# Reading a minibinder interface with a YwbE family protein

The target is a YwbE family protein, or possibly one domain of it: MNGQNRKDIYPGLEVGIILKKDQRTGKLTYGIVKDILTSSPFHSRGIKVRLEDGQVGRVAEISWLDT

The starting design is a 79-residue minibinder: SDEIRRLAHELSDDDLKEMRSLISAFVKRLMAEGKLPSDSFESKREFFKENPDELAEARRERAEWVRRKVAERRAAANQ

The site consists largely of target loops and strands. There the target offers Tyr10, Pro11, Trp64 and Leu65 for packing, among acidic residues such as Glu14, Glu52, Glu61 and Asp66. From here on, residues belong to the binder unless marked as the target's.

Every structure and binding effect described here is computed, not measured.

## Candidate 1: Phe41Lys + Arg62Tyr

Phe41, in helix 3, rests against target Glu14, Val15, Tyr30 and residues 61–63. Arg62, in helix 4, hydrogen-bonds to target Tyr10 and forms a salt bridge with target Asp66. What do lysine and tyrosine do here?

Prediction: Predicted affinity decreases sharply, and the binder cannot be reliably placed. Losing both a packed ring and a charge pair is a plausible cause.

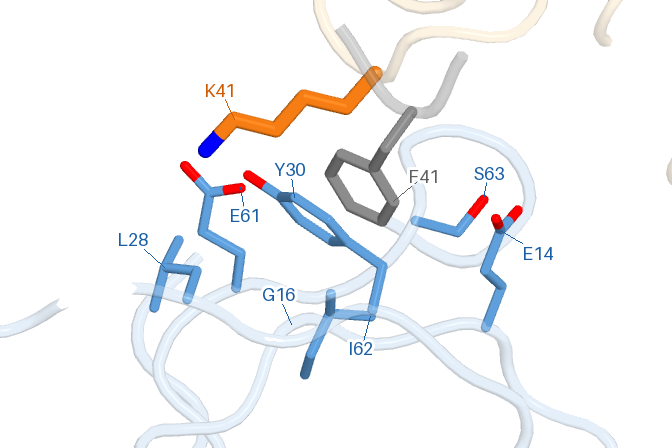
Phe41Lys overlaid on the earlier pose, with the old side chain gray, the new one orange and target residues, including Glu14 and Tyr30, blue. These views use one predicted model apiece and draw its polar contacts as dashes; the text follows the consensus of the predictions, so the two can differ.

## Candidate 2: Phe41His + Leu55Met + Arg62Glu

The same two positions change along with Leu55, which lies in helix 4 against target Trp64 and Leu65. How do histidine, methionine and glutamate fare?

Prediction: There is a large decrease in predicted affinity, with no dependable pose. Histidine is more polar than phenylalanine, and Glu62 may repel target Asp66.

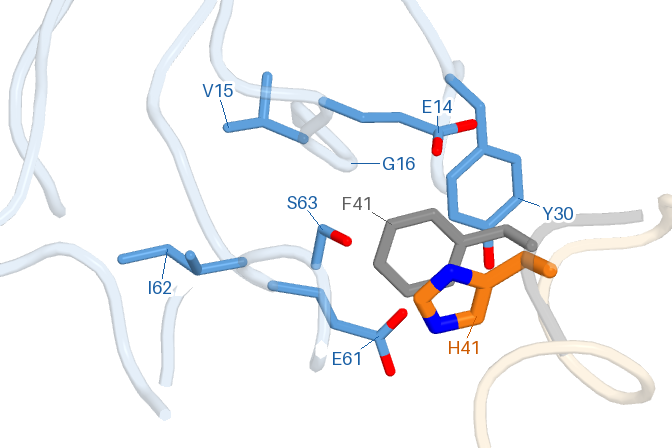
Phe41His overlaid on the earlier pose, near target Glu14, Tyr30 and Ile62.

## Candidate 3: Arg5Ile + Arg45Lys

Arg5, in helix 1, touches target Tyr10 and pairs with target Asp8. Arg45, in helix 3, pairs with target Glu61 and touches target Trp64. What follows from replacing both arginines?

Prediction: Predicted affinity increases, and both replacements carry forward. Ile5 gives up the salt bridge but lies against target Asp8, Tyr10 and Asp66, while Lys45 keeps only its charge pair. Met19 now reaches target Tyr10, and Ile23 reaches target Trp64. The added packing may outweigh the lost contacts, though neither replacement can be credited alone.

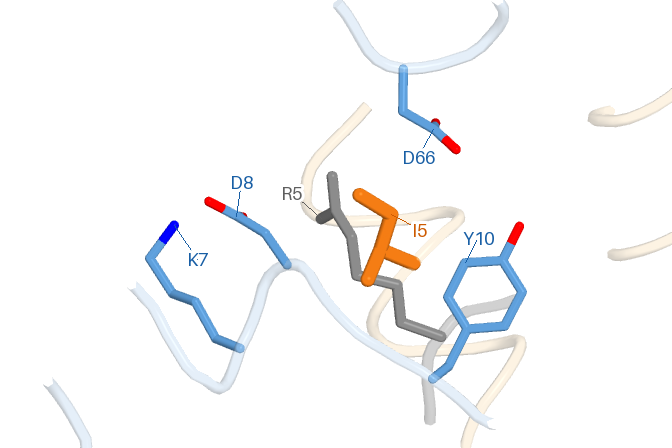
Arg5Ile beside target Asp8, Tyr10 and Asp66.

## Candidate 4: Arg20Leu + Leu55Ser

Arg20, in helix 2, touches target Gly12 and Ile32 and pairs with target Glu52. Leu55 covers target Trp64 and Leu65. What if the first turns nonpolar and the second polar?

Prediction: Predicted affinity decreases greatly, leaving the pose uncertain. Serine is probably too small and polar for that hydrophobic patch, and leucine cannot form a salt bridge.

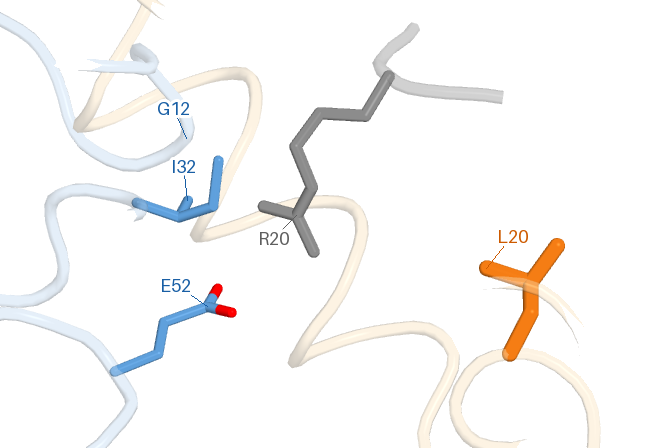
Arg20Leu overlaid on the earlier pose, near target Gly12, Ile32 and Glu52.

## Candidate 5: Phe41Val + Leu55Phe

Phe41 loses its ring beside target Tyr30, while position 55 gains one beside target Trp64 and Leu65. How does this redistribution of bulk play out?

Prediction: A steep decrease in predicted affinity follows, without a trustworthy pose. Valine likely cannot span the surface Phe41 covers, and Phe55 may crowd its neighbors.

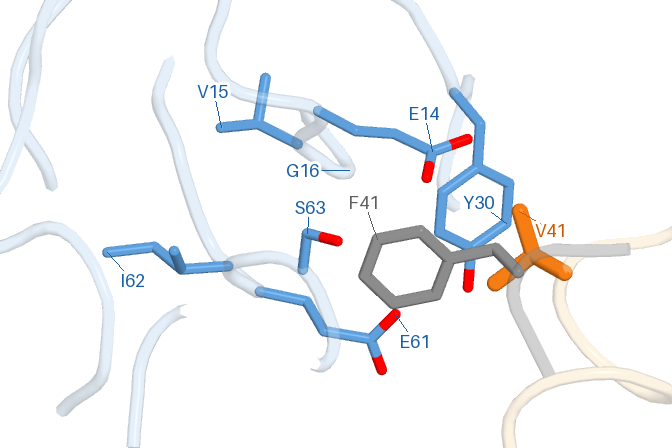
Phe41Val with target Glu14, Tyr30 and Ile62.

## Candidate 6: Arg20Glu + Arg60Ala + Trp65Tyr

Arg20, the partner of target Glu52, reverses its charge. In helix 4, the binder's Arg60 and Trp65 make no lasting target contact. What is the net effect?

Prediction: Predicted affinity increases, making this the best design so far. Glu20 touches target Ile32 and sits near the like charge of target Glu52, which now pairs with Lys17. That new bridge may compensate, but Ala60 and Tyr65 remain off the interface, and the contacts do not fully explain the gain.

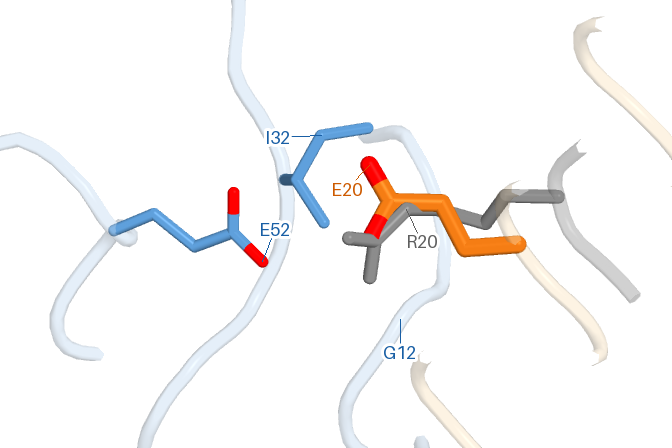
Arg20Glu beside target Gly12, Ile32 and Glu52.

## Candidate 7: Ala8Ile + Ala58Leu

In the best design so far, Ala8 in helix 1 has no stable target contact, and Ala58 in helix 4 touches target Trp64. What happens when both grow?

Prediction: Predicted affinity increases, and both replacements are kept. Ile8 reaches target Tyr10, while Leu58 spans target Trp64 and Leu65. Phe41 and Lys45 also meet that tryptophan, though a few contacts elsewhere lapse. The larger side chains probably fill gaps and shield more hydrophobic surface from water.

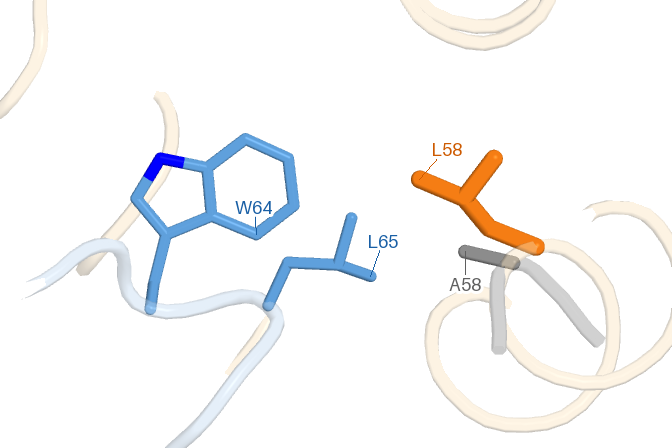
Ala58Leu with target Trp64 and Leu65.

## Candidate 8: Ile5Asp + Lys44Gln + Arg62Asn

Ile5 touches target Asp66, the salt-bridge partner of Arg62. Lys44, in helix 3, pairs with target Glu14 and lies along target Trp64. How does a more negative binding face behave?

Prediction: Predicted affinity decreases markedly, and no clear pose emerges. Removing two positive partners and adding an acid likely suits this acidic site poorly.

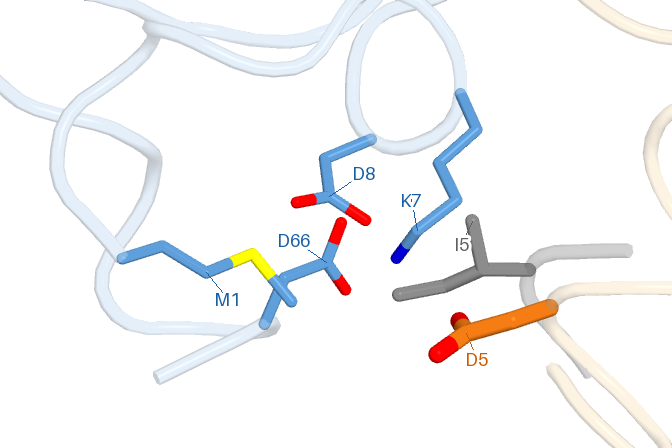
Ile5Asp overlaid on the earlier pose, near target Asp8 and Asp66.

## Candidate 9: Arg59Met + Arg62Gln

Arg59, in helix 4, hydrogen-bonds to the backbone of target Leu65 and Thr67. Arg62 engages target Tyr10, Leu65 and Asp66. What do long, neutral side chains do instead?

Prediction: The decrease in predicted affinity is large, and the binder's placement is doubtful. Methionine cannot donate those hydrogen bonds and glutamine cannot form a salt bridge, which may release this target loop.

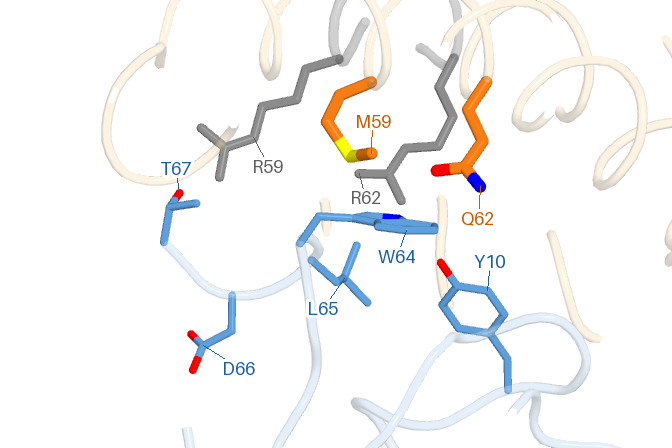
Arg59Met + Arg62Gln near target Tyr10, Leu65, Asp66 and Thr67.

## Candidate 10: Lys44Met + Phe48Pro

Both residues contact target Trp64 from helix 3, and Lys44 also pairs with target Glu14. Where do methionine and proline take the design?

Prediction: Predicted affinity decreases steeply, with no reliable model of the complex. Proline may distort the helix as well as removing a ring, and methionine lacks lysine's charge.

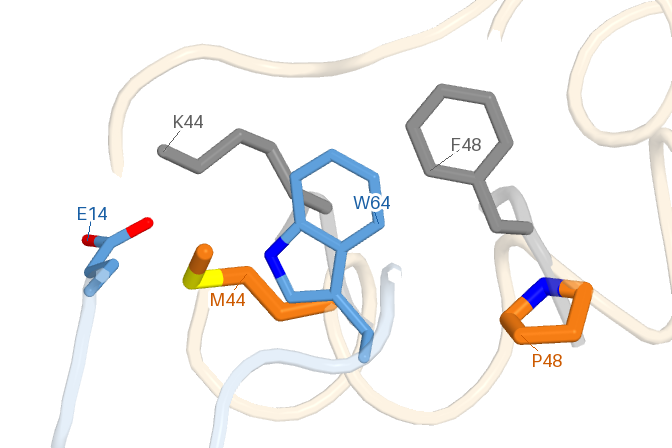
Lys44Met + Phe48Pro overlaid on the earlier pose, near target Glu14 and Trp64.

## Candidate 11: Phe41Leu + Arg62Ile

Phe41 now extends from target Tyr30 to target Trp64, and Arg62 links target Tyr10 and Asp66. What comes of branched hydrocarbons at both positions?

Prediction: Predicted affinity decreases heavily, and the pose is unresolved. Leucine lacks the flat ring and isoleucine the polar tip, and either loss could be responsible.

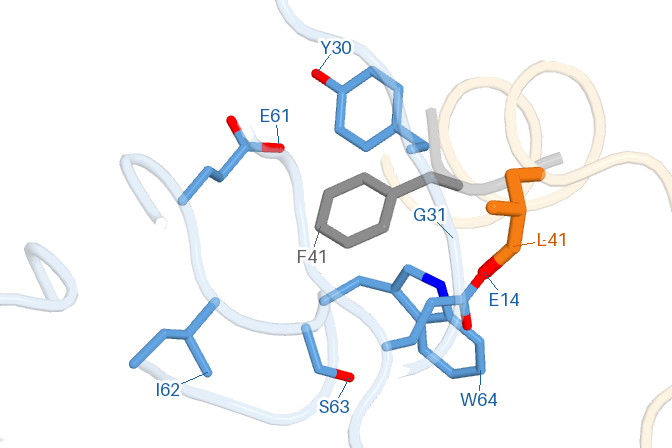
Phe41Leu among target Glu14, Tyr30 and Trp64.

## Candidate 12: Ile5Arg + Lys17Glu + Ala32Arg

Ile5, against target Asp66, returns to arginine. In helix 2, Lys17 pairs with target Glu52, while Ala32 has no regular target partner. How do these charge changes add up?

Prediction: Predicted affinity decreases. Arg5 pairs with target Asp8 and hydrogen-bonds to the backbone of target Asp66, but neither Glu17 nor Arg32 holds a contact. Losing the Lys17 bridge may outweigh what Arg5 adds.

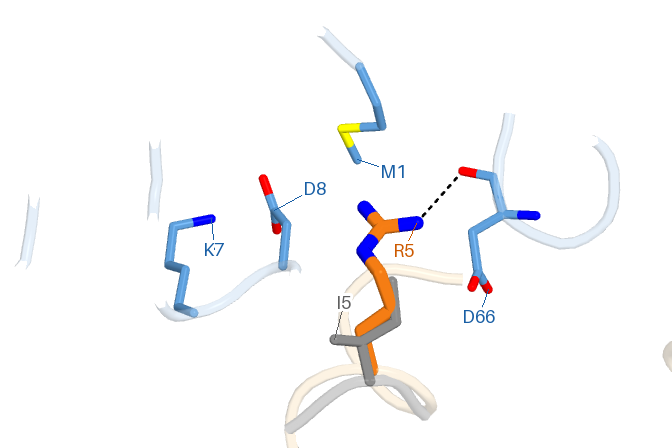
Ile5Arg beside target Lys7, Asp8 and Asp66.

## Candidate 13: Glu20His + Phe41Tyr + Lys44Tyr

Glu20 touches target Gly12, while Phe41 and Lys44 both contact target Glu14 and Trp64. What is the effect of polar rings at all three positions?

Prediction: A large decrease in predicted affinity results, with no convincing pose. The Lys44 salt bridge is no longer possible, and the hydroxyl of Tyr41 may be hard to accommodate.

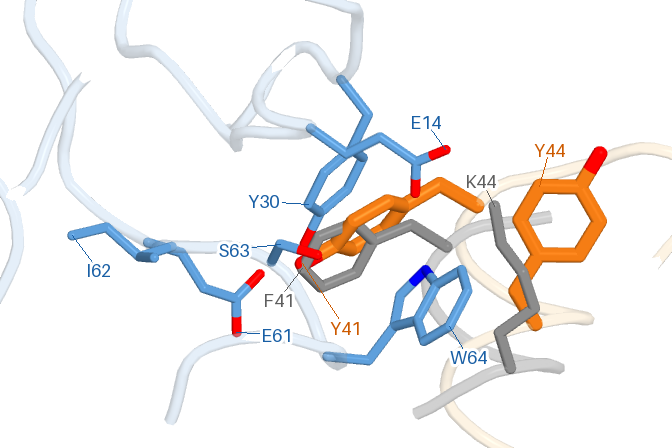
Phe41Tyr + Lys44Tyr with target Glu14, Tyr30 and Trp64.

## Candidate 14: Ile8Val + Leu16Phe

Ile8 lies on target Tyr10, and Leu16, in helix 2, on target Pro11. What if one shrinks while the other grows?

Prediction: Predicted affinity decreases sharply. Val8 keeps its contact and Phe16 spreads over target Tyr10, Pro11 and Gly12, but Lys17 separates from target Glu52. The ring may displace helix 2, a reminder that touching more residues need not mean fitting better.

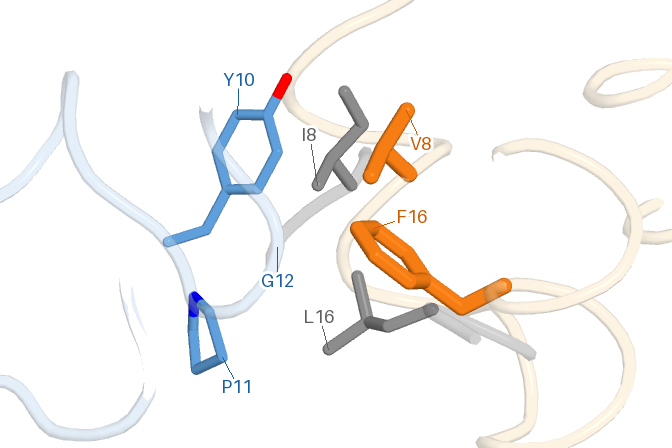
Ile8Val + Leu16Phe along target Tyr10, Pro11 and Gly12.

## Candidate 15: Glu18Gln + Glu20Leu

In helix 2, Glu18 has no persistent target contact, while Glu20 touches target Gly12 near the acidic target Glu52. What does removing both charges do?

Prediction: Predicted affinity decreases. Leu20 still touches target Gly12, but Leu16 leaves target Pro11 and Lys17 loses its salt bridge. These losses may cost more than relieving the repulsion saves.

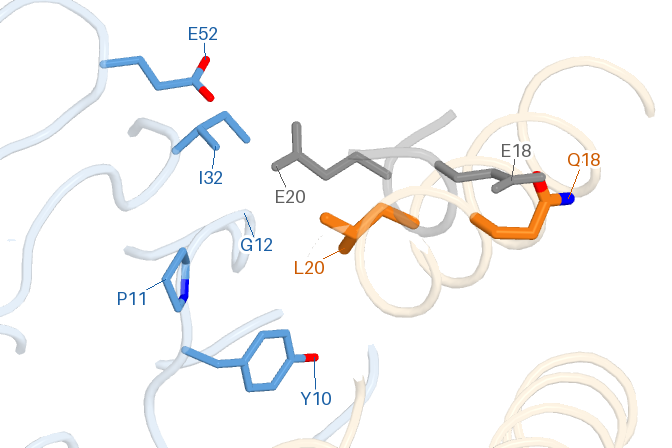
Glu18Gln + Glu20Leu with target Pro11, Gly12 and Glu52.

## Candidate 16: Ile8Thr + Leu58Ala

Ile8 meets target Tyr10, and Leu58 covers target Trp64 and Leu65. How do smaller side chains compare?

Prediction: There is a decrease in predicted affinity. Thr8 only grazes target Tyr10, and Ala58 reaches target Trp64 alone. This roughly reverses candidate 7, supporting the idea that nonpolar bulk helps across this pair of positions.

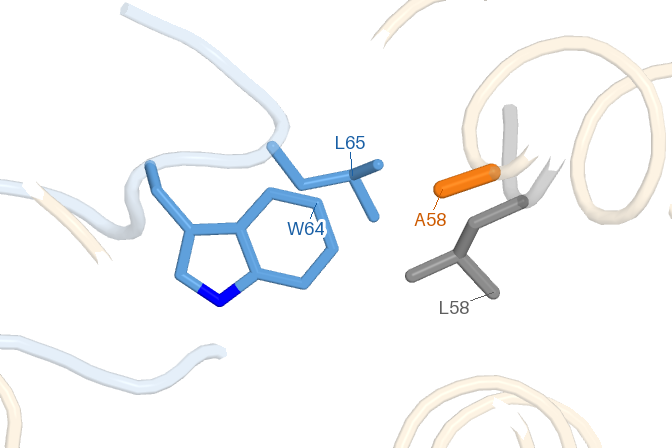
Leu58Ala beside target Trp64 and Leu65.

## Candidate 17: Ile23Lys + Val27Ile

In helix 2, Ile23 rests on target Leu65 and Val27 just brushes target Trp64. What do a positive charge and an extra carbon bring?

Prediction: Predicted affinity decreases greatly. Lys23 trades its packing for a salt bridge with target Glu14, Ile27 holds no contact, and Lys17 parts from target Glu52. The new bridge apparently cannot repay those losses.

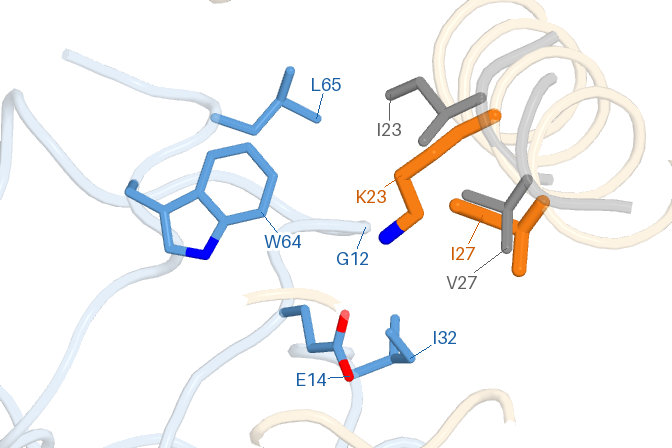
Ile23Lys + Val27Ile near target Glu14, Trp64 and Leu65.

## Candidate 18: Val27Tyr + Phe48Met + Arg59Trp

Val27 skims target Trp64, Phe48 sits against it, and Arg59 bonds to the backbone of target Leu65 and Thr67. What happens when rings are rearranged around this loop?

Prediction: Predicted affinity decreases strongly, and the binding geometry is uncertain. Tryptophan is unlikely to reproduce arginine's hydrogen bonds, and the new rings may crowd the loop.

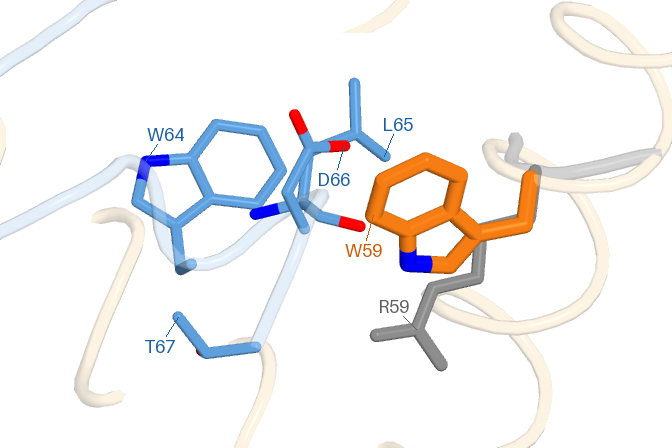
Arg59Trp overlaid on the earlier pose, near target Trp64, Leu65 and Thr67.

## The overall best design

Candidate 7 ranks highest, with predicted affinity far above that of the start. It carries Arg5Ile + Ala8Ile + Arg20Glu + Arg45Lys + Ala58Leu + Arg60Ala + Trp65Tyr, and its interface is modelled with confidence.

Its sequence is: SDEIIRLIHELSDDDLKEMESLISAFVKRLMAEGKLPSDSFESKKEFFKENPDELAELRAERAEYVRRKVAERRAAANQ

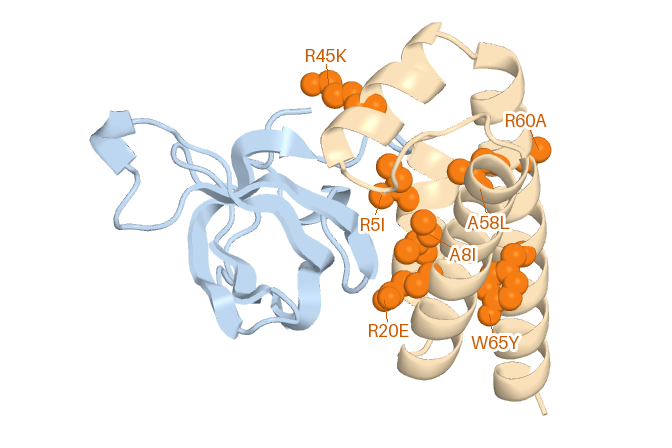
The whole final complex, with the target pale blue, the binder pale orange and side chains that differ from the start as orange spheres.

## What this target wants from a binder

The predictions favor hydrophobic cover on two patches. Ile8, Leu16 and Met19 cover target Tyr10 and Pro11, with Ile5 nearby. Ile23, Phe48, Leu55 and Leu58 surround target Trp64 and Leu65, and Phe41 lays a nonpolar ring across the adjoining strands.

They also favor positive partners for the target's acids: Lys17 for target Glu52, Lys44 for target Glu14, Lys45 for target Glu61 and Arg62 for target Asp66. Arg59 adds hydrogen bonds to the target backbone.

Because replacements always came in groups, individual roles remain inferences. With that caution, the predictions argue against replacing Phe41 or Arg62, removing the charge at 17, 44 or 59, enlarging Leu16, placing proline in helix 3, or putting small or polar side chains on the hydrophobic patches.